The target is a DUF6869 domain-containing protein from Bradyrhizobium zhanjiangense, possibly a single domain of it. Its site poses a mixed chemical problem: nonpolar side chains on helices and aromatic rings on loops lie among charged groups. A binder has to cover the greasy surfaces while leaving nearby polar groups with water or a partner.

Target sequence: MGPTNDTGLLEPRRDRVDRILEILKIEANPVLLSLLAAGPLEDVISAGTIDRIEREARVNERFRDLLGGVWYYRAPDDVRTRLDALIGESRW

Starting design, an 89-residue minibinder: MTLEEYVDILFEDSPEEKAKFKKRLKDPNFPKKVKLRLEPAKIDDPDERNRYANAAEFVERNGSISEEDAEEFQLTPEQFKKLMEIAKQ

The two are predicted to dock like this:
């Protein structure tokens, strides 16, 4: 099995977050941004990616805003707690 | 940018993940997830947006929303109707 988002593999595929960041540089269409949040970004939320996600959100306002559209109710408790603190009022 | 171009960019290096995501786009639940996020994004007032977002998330989690739920989330009649419409899709 090739690399998947974070399920038991060594490193999460860095290209998903990288690709999202590339799209954010040029995309303003709210439908496409909602698709990004609801699918590709939500898919990679995990204990294995949360450190990267926090770092990017702290230095990139558009990425933090995008995280507001991620609904992480299925994530592990510690990830949910960290996202609650990170996202705060940016929640969509 | 078209949806197909978007998918090509996201999954350029993985034909397998691209195919899986294209299949997910055909699942009626995924367009519903997108629509549910678009609704609160329309609201400028942060408190109202948050209440609407909580209700929209409730619909995603539970598949439906009742009038009693809508009262608890303090939705307008229009917001309640819209979430019911999306939930049925």
């Amino acid at each position: 099995m090739g690399p998947t988002n974070d399920t038991g593999l060594l490193e999460p595929r860095r290209d998903r977050v990288d690709r999202i960041l590339e799209i954010l540089k040029i995309e303003a269409n709210p439908v496409l941004l909602s698709l990004l949040a609801a699918g590709p970004l939500e898919d990679v939320i995990s204990a294995g990616t949360i450190d990267r996600i926090e770092r990017e959100a702290r230095v990139n306002e558009r990425f933090r805003d995008l995280l507001g559209g991620v609904w992480y109710y299925r994530a592990p408790d510690d990830v949910r707690t960290r996202l609650d603190a990170l996202i705060g009022e940016s929640r969509w | 940018m078209t949806l197909e171009e978007y998918v090509d960019i996201l999954f350029e290096d993985s034909p397998e993940e691209k195919a899986k995501f294209k299949k997910r786009l055909k699942d009626p639940n995924f367009p519903k997830k997108v629509k549910l996020r678009l609704e609160p994004a329309k609201i400028d007032d942060p408190d109202e947006r948050n209440r609407y977002a909580n209700a929209a998330e409730f619909v995603e989690r539970n598949g439906s929303i009742s009038e009693e739920d809508a009262e608890e989330f303090q939705l307008t009649p229009e917001q309640f109707k819209k979430l019911m419409e999306i939930a049925k899709q």

All structures and binding effects here are computed, and none is measured. Each candidate makes one replacement in the best design so far.

## Candidate 1: R61D

Binder R61, in helix 4, rests against target Y73. With R61D, the binder is predicted to hold the target more loosely than the starting design does. Aspartate makes no lasting target contact, probably because it is too short to reach the ring. Arginine stays.

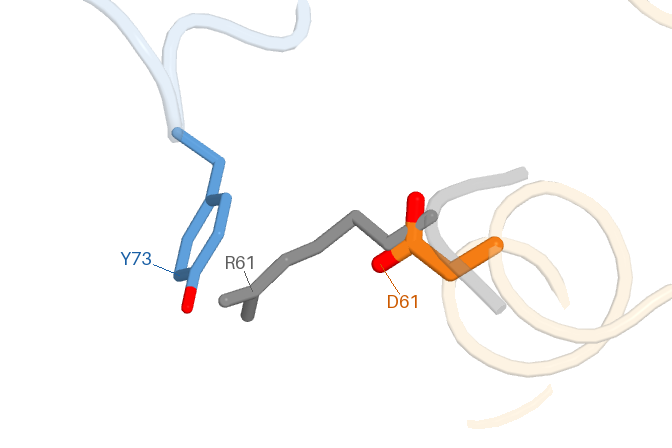
R61D beside target Y73, with the old side chain gray, the new one orange and target residues blue, as in all close-ups. These views use one predicted model apiece and draw its polar contacts as dashes; some don't hold up in repeat predictions, and the text doesn't count them.

## Candidate 2: R37A

Binder R37, in helix 3, lies against target A38, W71 and W92, forms a salt bridge with E42 and hydrogen-bonds to the G69 backbone. The computed verdict on R37A is destabilizing for binding. Alanine keeps only the W71 contact. Losing both polar links and much of the packing likely explains the drop, and R37 is retained.

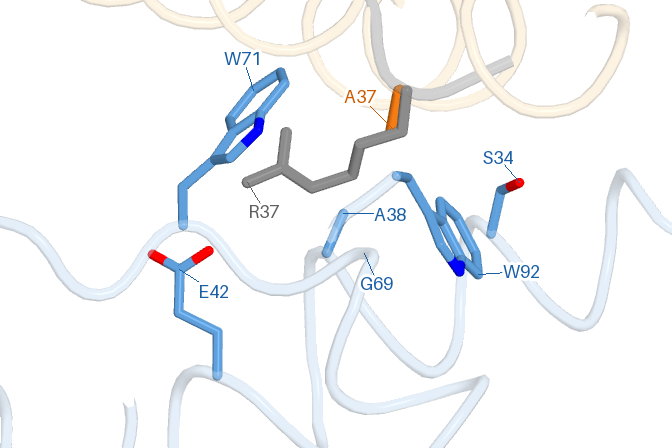
R37A with target S34, A38, E42, G69, W71 and W92.

## Candidate 3: P40V

Binder P40, in helix 3, touches target W92. In the modelled complex, P40V enhances affinity. Valine touches both W71 and W92 of the target, suggesting that its branched, nonpolar side chain better fills the space by the two rings. V40 is carried forward.

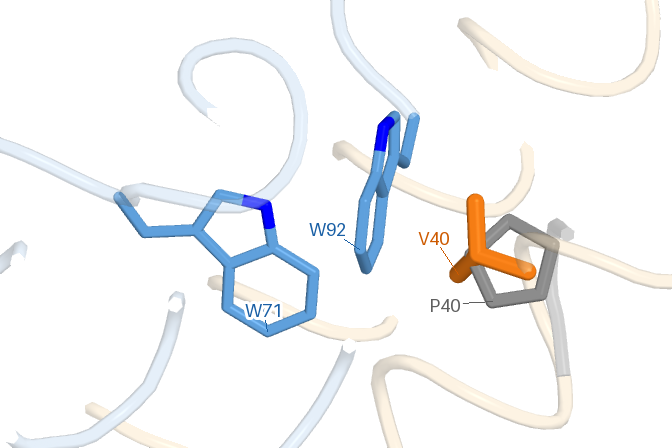
P40V with target W71 and W92.

## Candidate 4: R37F

R37F changes the binder arginine that links target E42 and the G69 backbone while lying against A38 and both tryptophans. Compared with the best design so far, this candidate shows a large predicted loss of affinity. Phenylalanine contacts target S34, A37, A38, G69, W71 and W92, but supplies neither charge nor hydrogen bond. Broad packing apparently cannot substitute for those links, so arginine remains.

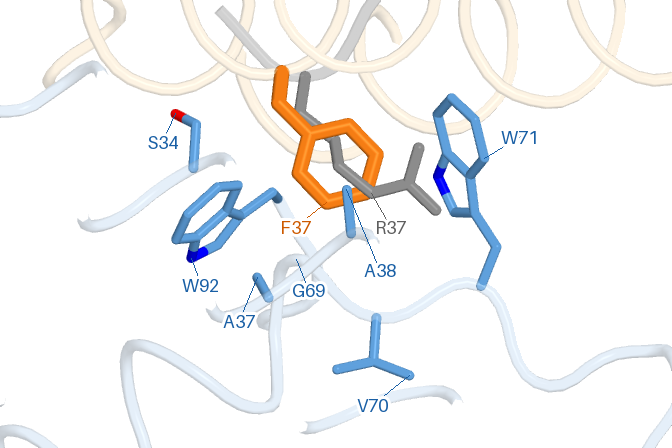
R37F with target S34, A37, A38, G69, V70, W71 and W92.

## Candidate 5: F30Y

Binder F30, in helix 3, covers target L35, A38 and G39. F30Y gives a binder predicted to be tighter than the best design so far. Tyrosine preserves those contacts and adds a hydrogen bond to the target's L35 backbone, a plausible source of the gain. Binder M1 also picks up contact with target E27. Y30 joins V40.

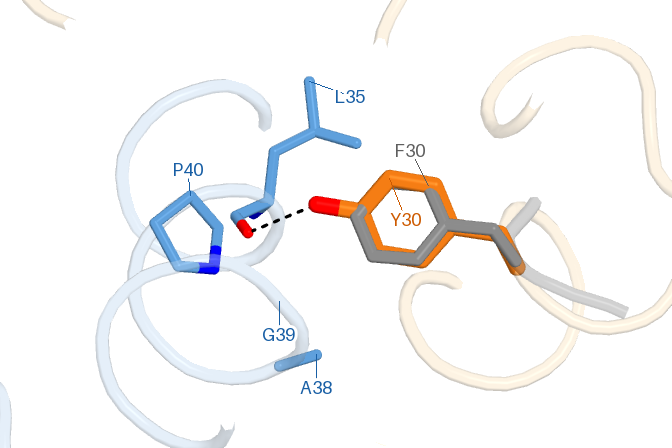
F30Y with target L35, A38, G39 and P40.

## Candidate 6: E60I

Binder E60, in helix 4, touches target W71 and Y73 and hydrogen-bonds to Y73, while sitting near the like charge of E42. For E60I, the prediction is strongly destabilizing for binding. Isoleucine contacts only W71, and binder V40 loses its contact with that ring. The link to Y73 seems to be worth more than relief from charge repulsion. E60 is kept.

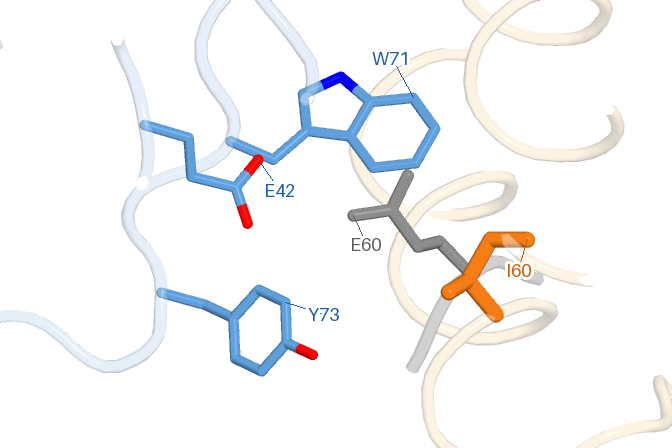
E60I with target E42, W71 and Y73.

## Candidate 7: Y30L

Binder Y30 spans target L35, A38 and G39 and hydrogen-bonds to the L35 backbone. Y30L is computed to reduce affinity sharply. Leucine merely grazes target V31, and binder M1 loses its hold on target E27. Nonpolar character alone appears insufficient without the ring's reach and flat face. Tyrosine stays.

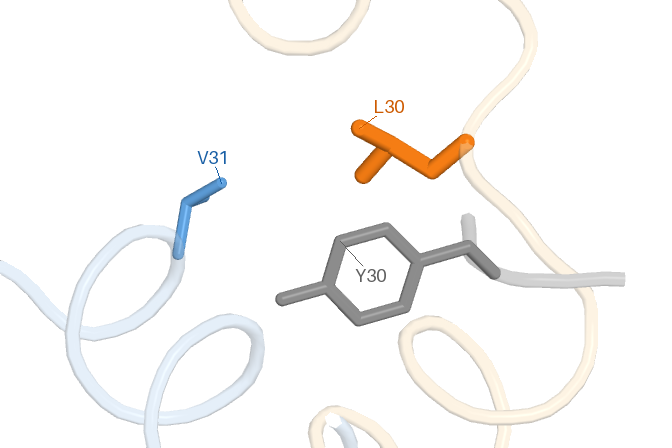
Y30L with target V31, the old binder superimposed on the new pose.

## Candidate 8: Y30E

Y30E puts an acid in place of the same binder ring over target L35, A38 and G39. Relative to the best design so far, expected affinity falls steeply. Glutamate only brushes these residues, and the salt bridge from binder K33 to target E42 disappears. A charge probably suits this uncharged patch poorly, and the result again points to the ring. Y30 remains.

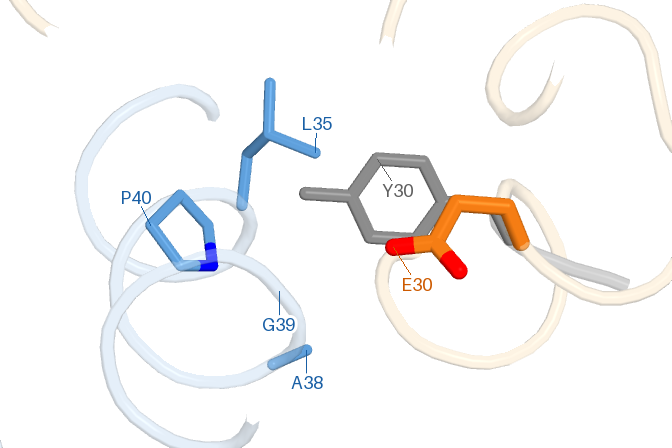
Y30E with target L35, A38, G39 and P40.

## Candidate 9: V34A

Binder V34, in helix 3, meets target S34 and L35. With V34A, the binder is predicted to be about as tight as the best design so far. Alanine still reaches L35, so valine's extra carbons may contribute little, although contacts also shift around the binder's N-terminus. The replacement is not adopted.

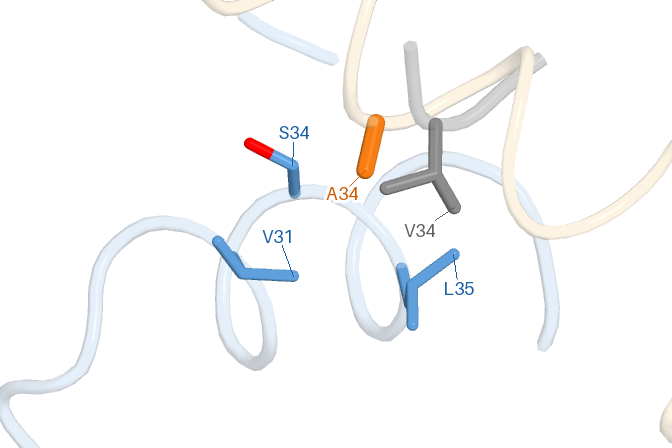
V34A with target V31, S34 and L35.

## Candidate 10: A56N

Binder A56, in helix 4, sits against target W71. The modelled verdict on A56N is severely destabilizing for binding. Asparagine still touches W71, while binder A41 loses target W92. The contacts do not explain so large an effect, though a bulkier, polar amide may be awkward against the ring. Alanine is retained.

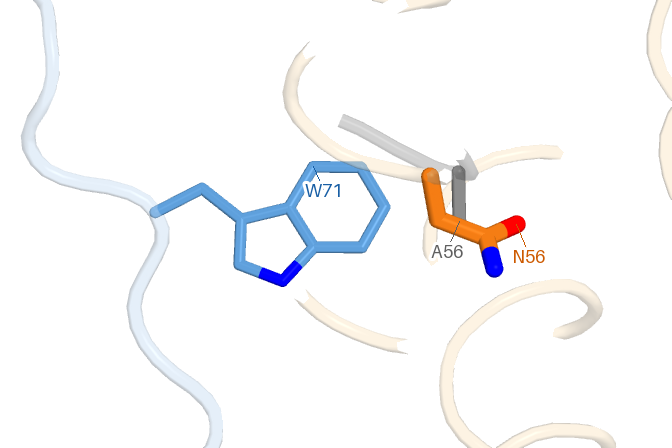
A56N with target W71.

## Candidate 11: E12G

Binder E12, in the loop after helix 1, forms salt bridges with target R14 and R19 in the best design so far. E12G is predicted to raise affinity. Glycine gives up both bridges and makes only glancing contact with R19, so the contacts offer no explanation. Its backbone freedom might let the loop settle more comfortably. G12 is carried forward.

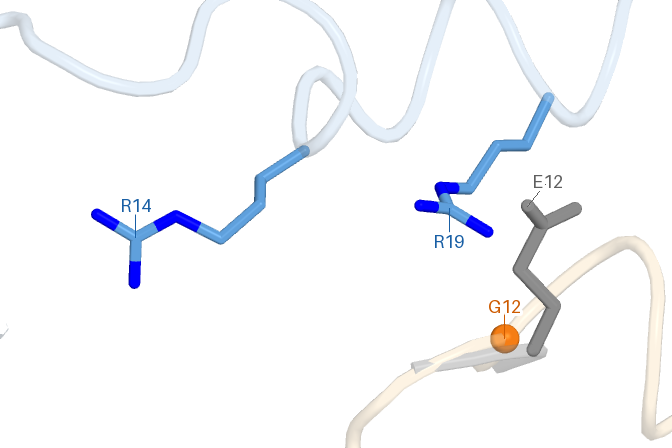
E12G with target R14 and R19.

## Candidate 12: A41L

Binder A41, in helix 3, touches target W92. Against the best design so far, A41L shows essentially no change in computed affinity. Leucine also touches W92, while binder R37 loses its salt bridge with target E42. Any benefit of added bulk may be offset by that loss. Alanine stays.

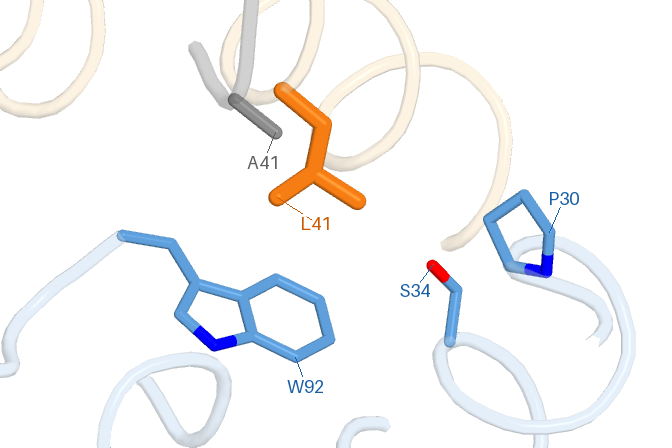
A41L with target P30, S34 and W92.

## Candidate 13: V40A

Binder V40 contacts both W71 and W92 of the target. V40A yields a binder predicted to be much looser than the best design so far. Alanine scarcely reaches W92 and leaves W71 altogether, suggesting that one methyl group cannot span the pair. Valine is kept.

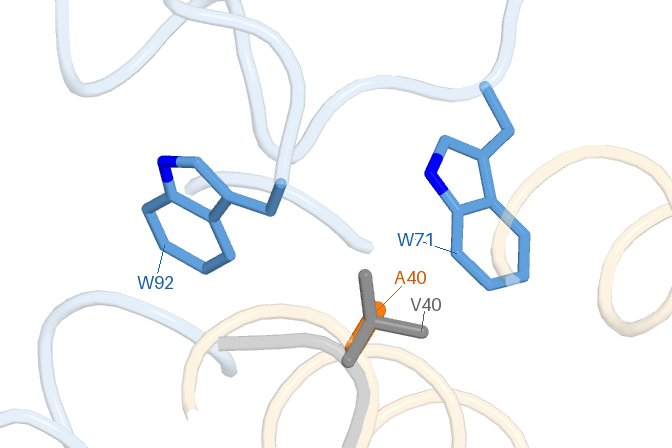
V40A with target W71 and W92.

## Candidate 14: Y6M

Binder Y6, in helix 1, lies on target I23, L32 and L36 and hydrogen-bonds to the backbones of the two leucines. The computed verdict on Y6M is stabilizing for binding. Methionine loses the hydrogen bonds but keeps the packing and extends it to target L35, while binder L3 gains target L32. A flexible, nonpolar chain may fit this aliphatic surface better than a rigid ring. M6 is carried forward.

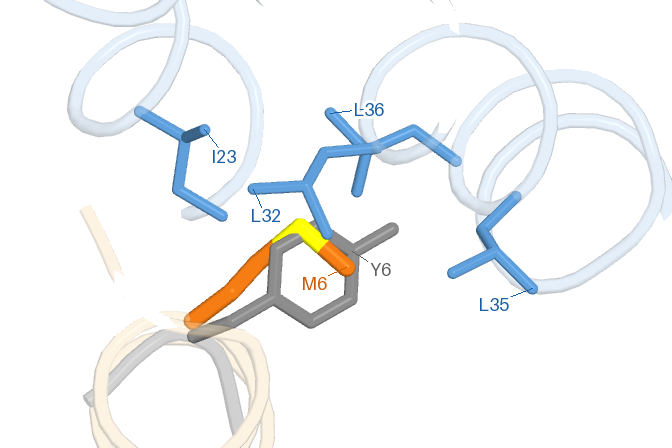
Y6M with target I23, L32, L35 and L36.

## Candidate 15: A53P

Binder A53, in helix 4, rests on target R91. In the predicted complex, A53P lowers affinity. Proline touches target W92 instead, while binder R49 loses W92 and binder V40 loses target W71. Lacking a backbone NH, proline may distort the helix and unsettle these neighbours. A53 remains.

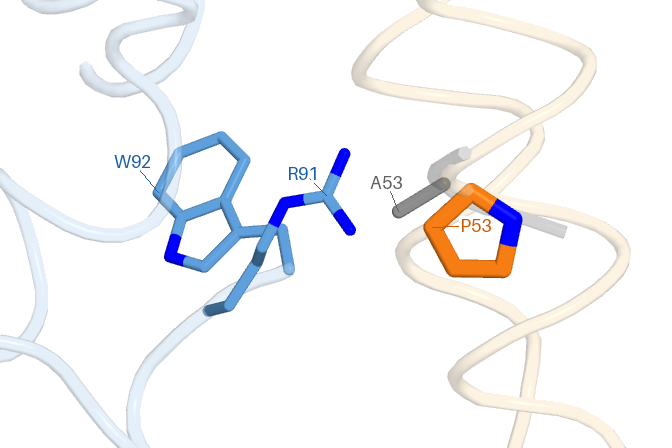
A53P with target R91 and W92.

## Candidate 16: D13E

Binder D13, in the loop after helix 1, forms a salt bridge with target R19. Compared with the best design so far, D13E leaves expected affinity about the same. Glutamate finds no steady partner on the target, which suggests that the bridge contributes little. Aspartate stays.

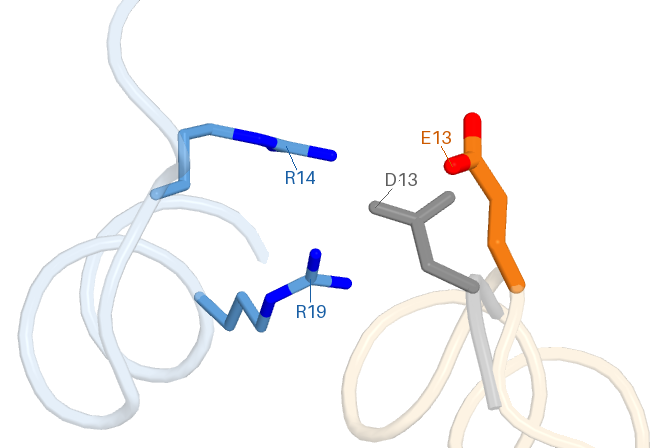
D13E with target R14 and R19.

## Candidate 17: V40A

V40A is now made in the design carrying M6, where binder V40 still touches target W71 and W92. The resulting binder is predicted to be looser than the best design so far, by less than before. Alanine holds W92 this time but again misses W71, supporting the inference that reaching both rings matters. V40 is retained.

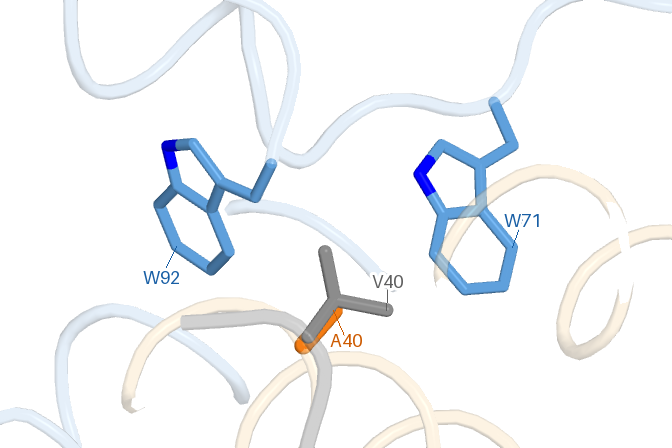
V40A with target W71 and W92.

## Candidate 18: V34W

V34W enlarges the binder residue that meets target S34 and L35. The prediction is destabilizing for binding. Tryptophan touches the same two residues, while binder M6 loses target L35. Since alanine is tolerated here, crowding is a more likely cause than any strict need for valine. The replacement is dropped.

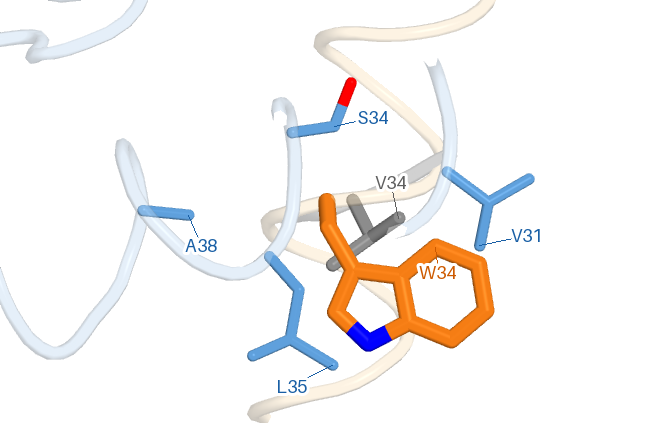
V34W with target V31, S34, L35 and A38.

## The final design

The best design overall carries Y6M/E12G/F30Y/P40V. It is predicted to bind far better than the starting design, with a confidently modelled interface.

Final sequence: MTLEEMVDILFGDSPEEKAKFKKRLKDPNYPKKVKLRLEVAKIDDPDERNRYANAAEFVERNGSISEEDAEEFQLTPEQFKKLMEIAKQ

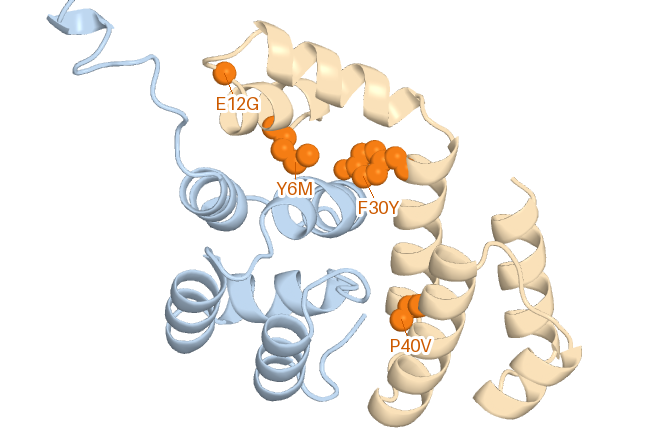
The whole final complex, with the target pale blue, the binder pale orange and side chains that differ from the start shown as orange spheres.

## What this target wants

On the target's helices, the predictions favor matching shape as well as polarity. Methionine at binder position 6 suits the surface of target I23, L32, L35 and L36. Position 30 calls for an aromatic ring over target L35, A38 and G39, preferably tyrosine with its hydrogen bond to the backbone; leucine and glutamate both fare badly. Position 34 accepts alanine or valine, but tryptophan is disfavored.

Around target W71 and W92, the predictions favor valine at binder position 40, where it reaches both rings, and alanine over asparagine at 56. Leucine at 41 adds nothing, and proline at 53 is best avoided.

The favored polar residues combine packing with other chemistry or with reach: binder R37 ties target E42 and G69 to the tryptophan region, E60 hydrogen-bonds to target Y73, and R61 lies against that same ring. Stripping these of their polar groups or length is predicted to cost affinity. The salt bridges from the binder loop appear dispensable, and the predictions prefer glycine to glutamate at position 12.